# Fitting a nanobody to a putative quinol monooxygenase

This site on a putative quinol monooxygenase from *Sessilibacter corallicola* poses a mixed chemical problem. Its helices and strands present aromatic rings, charged side chains and exposed backbone, and a binder must make up for the water it strips from any polar group it covers.

Target sequence: MSFVVISHVKYPAELAEKIQQAGQDLVPVIRAQPGIISFNFHKGNDENCTMMYWECESDQAYAACFQAPEWLSIMEANKALFASEGVEFAQSTYTKLA

Starting nanobody: QVQLQESGGGLVQPGGSLRLSCAASGSISGYNRVGWYRQAPGKQREQVATILFYDLIAYADSVKGRFTISRDNAKNTVYLQMNSLKPEDTAVYYCNAIRRLNSGWRDDSWGQGTQVTVSS

Predicted complex (target, then binder):
Amino acid sequence: MSFVVISHVKYPAELAEKIQQAGQDLVPVIRAQPGIISFNFHKGNDENCTMMYWECESDQAYAACFQAPEWLSIMEANKALFASEGVEFAQSTYTKLA
Amino acid sequence: QVQLQESGGGLVQPGGSLRLSCAASGSISGYNRVGWYRQAPGKQREQVATILFYDLIAYADSVKGRFTISRDNAKNTVYLQMNSLKPEDTAVYYCNAIRRLNSGWRDDSWGQGTQVTVSS
């Protein structure tokens, strides 16, 4: 059964463009990693947030993505942005049932 | 709500080192922001060092290169190694841990603080 992660990044309106661009930069990097079945990046329509949907072969495949050099490079370049006041992260994990 | 207990503060001379520990009452592996804040007398509390989601680490400019944050999820503990201490580092240091779930559930927990005093 697939391992699913759904994450949200909430942000102040003035950071929207930068937060969205950081996520966009990560899309091809994440999709190229072994064991990532799909990754979809979404902009919230009702509030200032992005939503990341991951389907992975396992939780180990999900965790291994964070060791990829390109992923690390993009995340490091944006860490001050993610640390900014008003930027919030939420995450839950799921087992795909259907 | 996780409970946090700081330790390791004390009196140290300029140029000295201290290591702060923040022991959590339960698992912190799911917490996506854990860190250290400090408050000097008459000043607002300020962020010192934070471990963000995916273990990204951010430091205040005033402590970069001197302080190192880490965590040990197996021991439910967050550490702050403070080197090359200066008098302006004198403050009460607080541990903070934040977890949010997609449901809207939130834990935003603070320790009681530990005093760090840097003077000759």

All structures and outcomes here come from prediction, not from measurement. Each variant is compared with the baseline, the best design so far. Residues are numbered sequentially along each chain, not by an antibody scheme, and belong to the binder unless marked as the target's.

## R100F

In CDR3, R100 forms a salt bridge with target E88, rests on target A90 and pairs backbones with target Q91. The predicted effect of R100F is to improve binding.

The ring lies against target K10, E88, F89 and A90, while N32 and R33 in CDR1 gain hydrogen bonds to the target backbone. These gains may outweigh the lost polar contacts. This variant becomes the baseline.

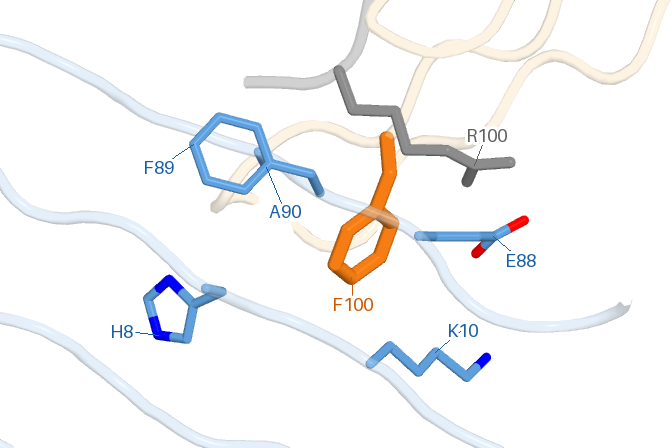
R100F beside target K10, E88, F89 and A90, with the old side chain gray, the new one orange and target residues blue. The close-ups each come from a single predicted structure, whose polar contacts are dashed; the text counts only contacts that most of the models share.

## Y54G

Y54, in CDR2, hydrogen-bonds to target Y62 and nestles among target F66, W71 and F89. When Y54G is modeled, the complex is greatly destabilized.

No reliable binding arrangement emerges. Glycine removes both ring and hydroxyl, probably leaving an aromatic hollow unfilled. Y54 stays.

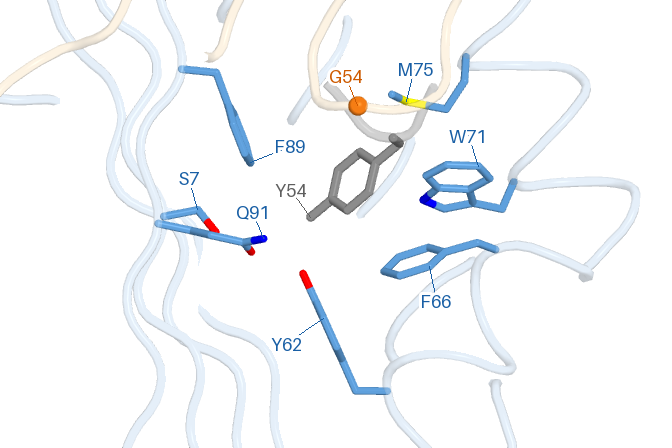
Y54G laid onto the earlier pose, with target Y62, F66, W71 and F89.

## R33K, F100R and L101E

R33 hydrogen-bonds to the backbone of target F82, A83, S84 and V87. F100 covers target K10 and E88 through A90, and L101 grazes target A90. In the R33K, F100R, L101E variant, predicted recognition is improved over the baseline.

K33 keeps those bonds except the one to target F82. R100 regains its salt bridge despite the nearby positive charge of target K10, and E101 remains peripheral. Since position 100 merely reverts, R33K, L101E or both presumably supply the advantage over the start, though the contacts do not show how. All three carry forward.

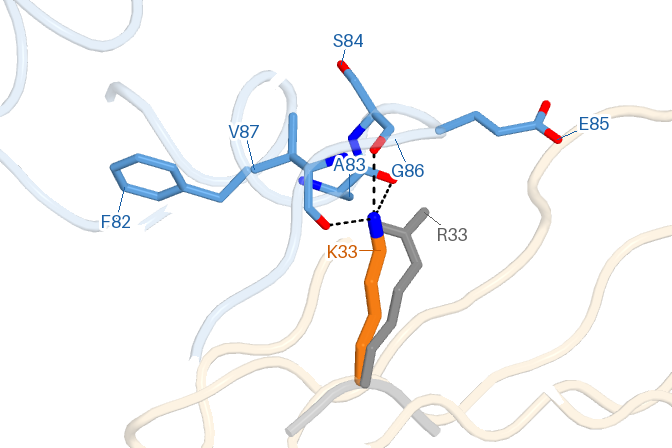
R33K beside target residues F82 through V87.

## Y54R, N102H and R106Y

Y54 occupies the aromatic hollow, N102 hydrogen-bonds to target H8, S92 and the I6 backbone, and R106 in CDR3 pairs with target E88. Carrying Y54R, N102H and R106Y, the nanobody is predicted to bind worse than the baseline.

The binder shifts. R54 retains only target F66, while H102 and Y106 merely brush the surface. Lost packing, hydrogen bonds and charge pairing could each contribute. None of the substitutions is kept.

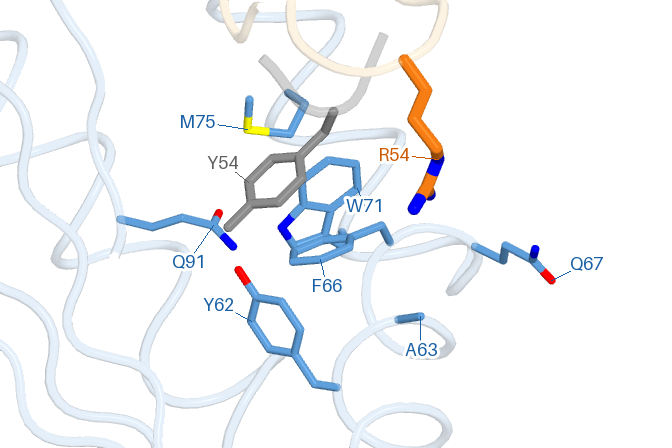
Y54R with target Y62, F66 and W71.

## L52F

L52, in CDR2, leans on the helical target residues K79, F82 and A83. The L52F variant is expected to bind far worse.

The model cannot place this binder with confidence. Phenylalanine is still hydrophobic, so its larger, flatter shape is the likely difficulty. Leucine remains.

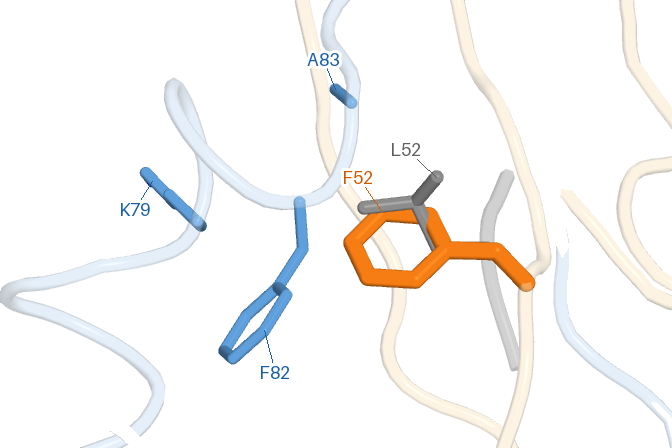
L52F against target K79, F82 and A83.

## N102T

The N102 amide reaches the target strands, bonding to target H8, S92 and the I6 backbone. Once N102T is in the sequence, predicted affinity is lower.

Threonine contacts target H8 and A90 through S92 but hydrogen-bonds only to target S92. Its short side chain apparently cannot reproduce the amide's network, and the baseline holds.

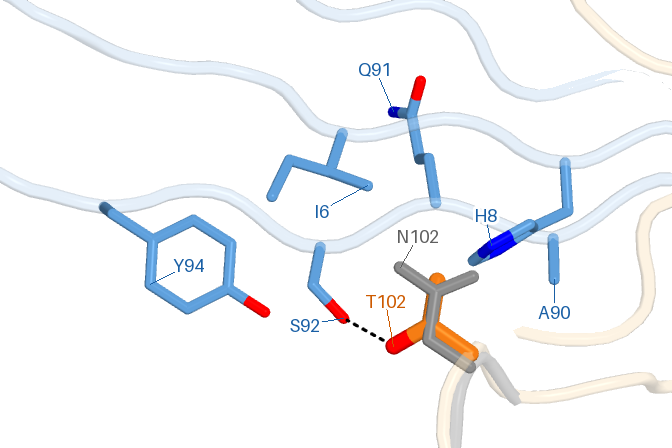
N102T among target I6, H8, Q91 and S92.

## Y54Q

Y54 touches target Y62, F66, W71 and F89. What Y54Q does to computed binding is reduce it sharply.

Q54 finds no lasting contact, the pose moves, and F53 leaves target F82. Hydrogen-bonding capacity without a ring seems insufficient here. The variant is dropped.

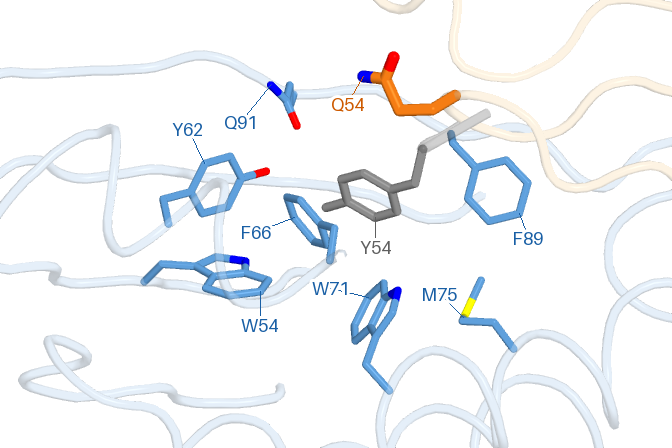
Y54Q with target Y62, F66, W71 and F89.

## L52E, L56W and I57T

L52 rests on target K79, F82 and A83, L56 touches target M75, and the I57 backbone bonds to target K79. When L52E, L56W and I57T are modeled together, the complex is severely destabilized.

There is no dependable structure to inspect. Burying a carboxylate or crowding the helix with tryptophan could be responsible, but the effects cannot be separated. The baseline is unchanged.

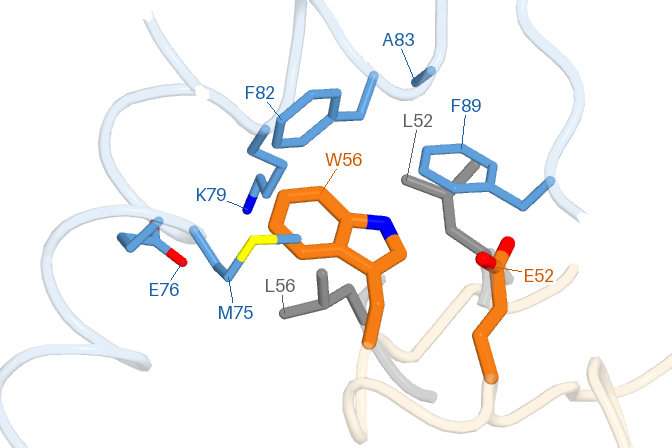
L56W and L52E near target M75, K79, F82 and A83.

## F53S

F53, in CDR2, sits against target M75, F82 and F89. In the F53S variant, predicted recognition is much poorer than in the baseline.

The binder finds no convincing placement. Small, polar serine probably cannot cover this hydrophobic patch, and F53 is retained.

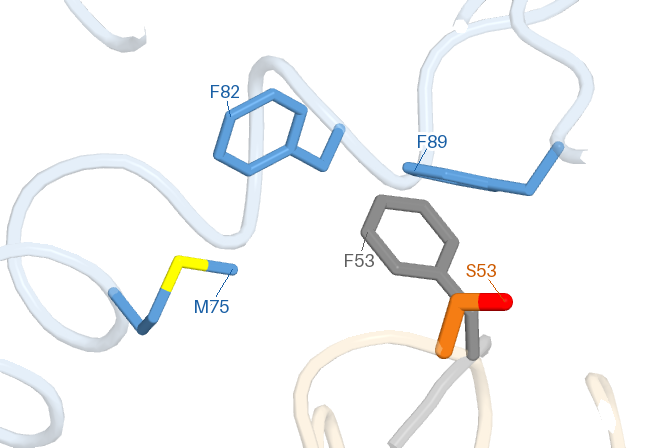
F53S facing target M75, F82 and F89.

## T50Q, R100Q and R106S

T50, in CDR2, makes no persistent contact, whereas R100 and R106 form salt bridges with target E88. With T50Q, R100Q and R106S, the modeled nanobody binds worse than the baseline.

Of the new residues, only Q100 holds a contact, with target A90. K33 also loses its bonds to target S84 and V87. Leaving target E88 without a charge partner is a plausible cause, though not an isolated one. The set is discarded.

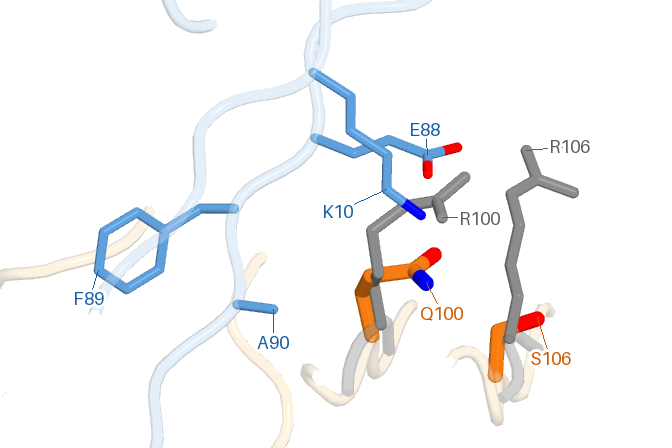
R100Q and R106S near target K10, E88 and A90.

## Y54V

Y54 spans the hollow from target F66 and W71 to target Y62 and F89. The Y54V variant binds worse, according to the prediction.

Valine keeps target F66 and W71 but loses the other partners. That remaining hydrophobic contact may explain why the penalty is milder than with glycine or glutamine. Tyrosine stays.

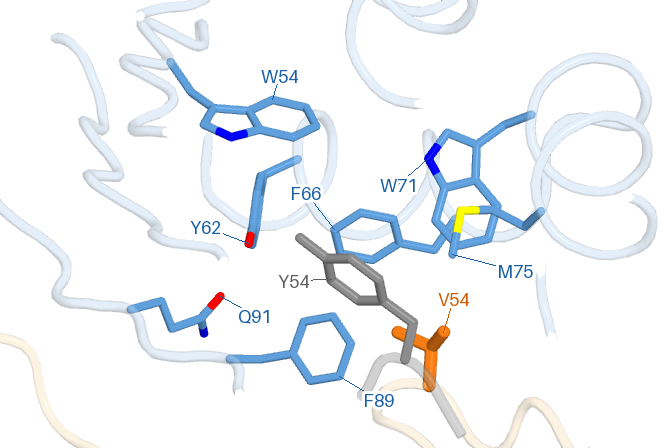
Y54V among target Y62, F66, W71 and F89.

## Y54K

The Y54 ring lies among the target's aromatics, its hydroxyl bonded to target Y62. Once Y54K is in place, computed affinity is far lower.

K54 makes no stable contact and the binder moves, separating F53 from target F82 and N102 from target I6. The hollow probably offers too little to repay dehydrating a charge. The baseline stands.

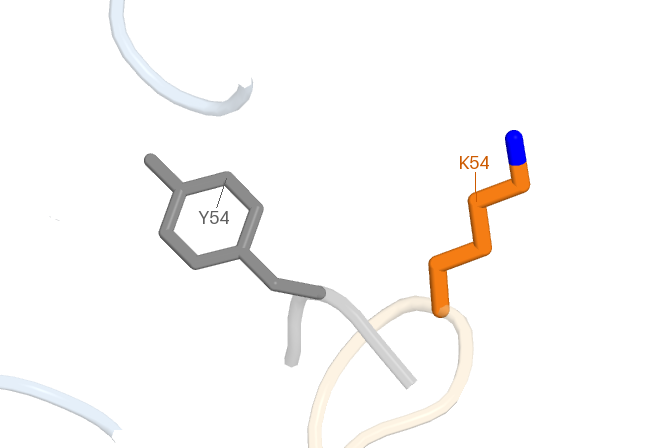
Y54K with the old binder laid onto the new pose and no target residue close enough to draw.

## F53Y

F53 meets the nonpolar side chains of target M75, F82 and F89. The predicted effect of F53Y is to reduce binding greatly.

Y53 keeps target F82 and F89 but loses target M75, and K33 lets go of target A83 and S84. The patch may have no room or partner for even one added hydroxyl. Phenylalanine remains.

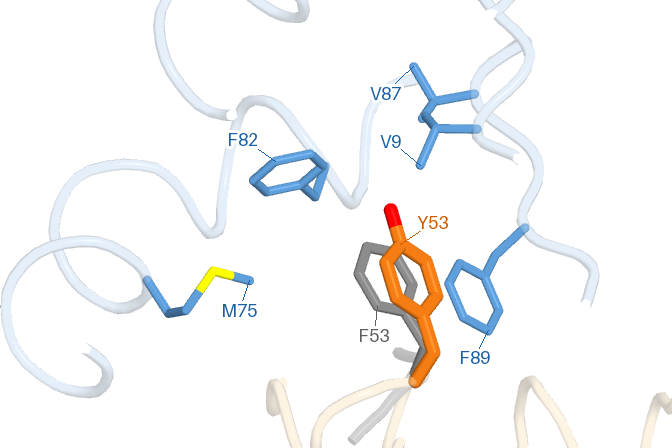
F53Y with target M75, F82, V87 and F89.

## A58Y

A58, in CDR2, touches target K79. When A58Y is modeled, the complex is stabilized.

Tyrosine lies across target A80 and A83, and framework residue Q47 gains a hydrogen bond to the target A83 backbone. The small alanines on this helix likely leave room for a ring to extend the interface. This variant becomes the baseline.

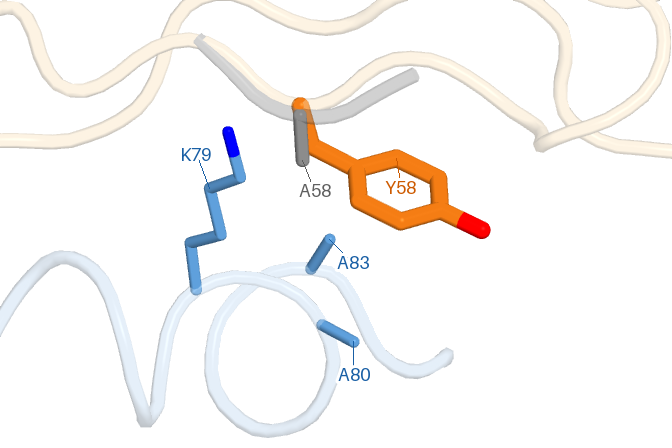
A58Y beside target K79, A80 and A83.

## I57D, Y58D and R100G

I57 skims target K79, Y58 covers target A80 and A83, and R100 contacts target K10, E88 and A90. In the I57D, Y58D, R100G variant, computed recognition is far poorer than in the baseline.

Both aspartates contact target K79, D57 through its backbone, but G100 hardly engages the strand and K33 loses target A83 and S84. The missing ring and salt bridge may both matter. None of these substitutions carries forward.

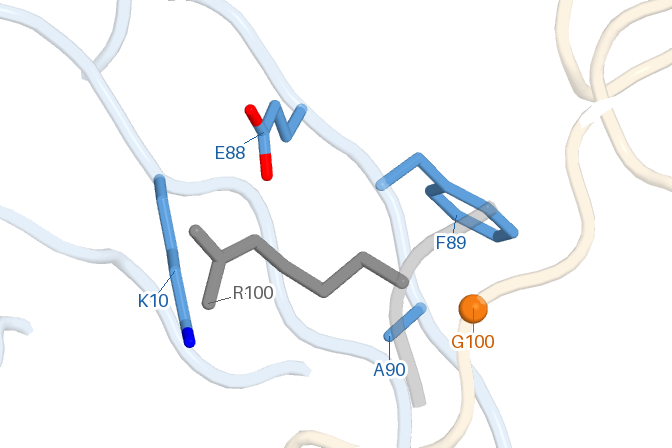
R100G beside target K10, E88, F89 and A90.

## Y54Q

With Y58 now present, Y54 still contacts target Y62, F66, W71 and F89. On this background, the Y54Q variant is expected to bind far worse.

Glutamine again disengages and the binder repositions, this time breaking the salt bridge from R100 to target E88. The added packing at Y58 apparently cannot compensate, so Y54 is kept.

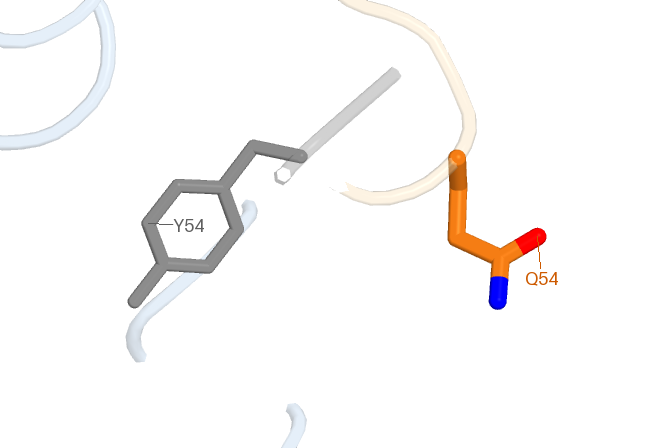
Y54Q with the old binder laid onto the new pose and no target residue within drawing range.

## E101Y

E101, in CDR3, makes only glancing contact with target A90. Once E101Y is in the sequence, predicted affinity is essentially unchanged.

Tyrosine is just as peripheral, which suggests that a ring adds little without a surface to rest on. The baseline keeps E101.

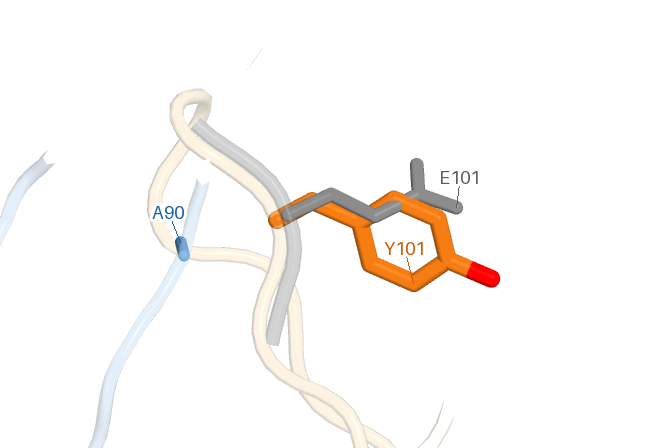
E101Y near target A90.

## L52N

L52 lies against target F82 and A83. Carrying L52N, the nanobody is predicted to bind much worse than the baseline.

No trustworthy pose results. Asparagine is close to leucine in size, so polarity is the likely problem here, as shape was for phenylalanine. L52 stays.

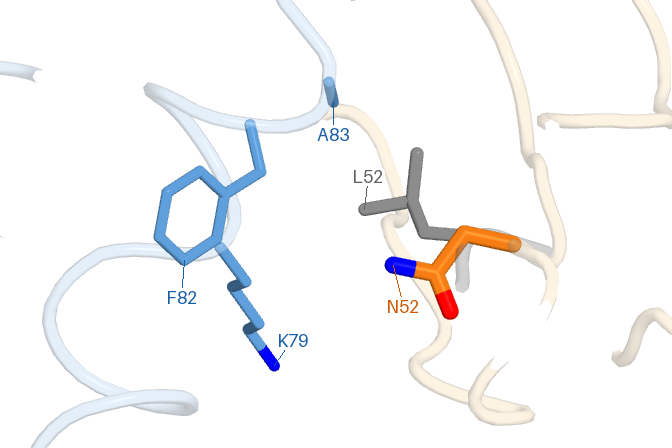
L52N laid onto the earlier pose, with target K79, F82 and A83.

## The resulting design

The best design carries R33K, A58Y and L101E, with position 100 back at arginine. Its interface is modeled with confidence, and it is predicted to bind far better than the start.

Final sequence: QVQLQESGGGLVQPGGSLRLSCAASGSISGYNKVGWYRQAPGKQREQVATILFYDLIYYADSVKGRFTISRDNAKNTVYLQMNSLKPEDTAVYYCNAIRRENSGWRDDSWGQGTQVTVSS

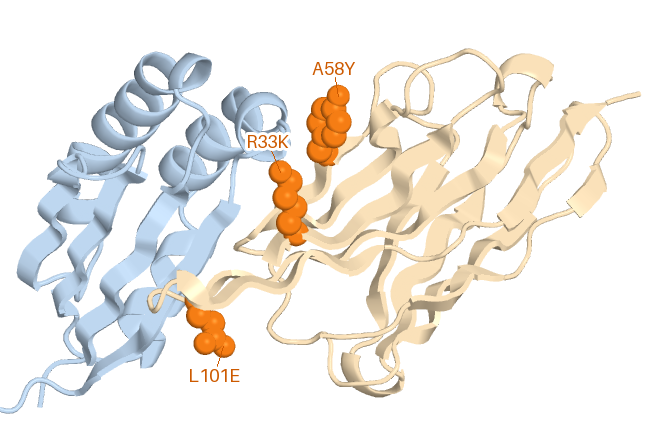
The whole final complex, with the target pale blue, the binder pale orange and side chains that differ from the start as orange spheres.

## What this target wants from a binder

The predictions favor a closely fitted hydrophobic core in CDR2: leucine at 52 against target F82 and A83, phenylalanine at 53 against target M75, F82 and F89, and tyrosine at 54 filling the aromatic hollow and bonding to target Y62. Tyrosine at 58 extends that core along the helix.

Around it, they favor asparagine at 102 for hydrogen bonds to the strands. The preferred design also places K33 against the target backbone and R100 and R106 beside target E88, although their individual value is less certain and phenylalanine also serves at 100. Position 101 accepts glutamate or tyrosine.

The predictions argue against shrinking or charging position 54, adding polarity at 52 or 53, enlarging 52, and replacing the amide at 102. In the core, even substitutions that look conservative carry large predicted costs.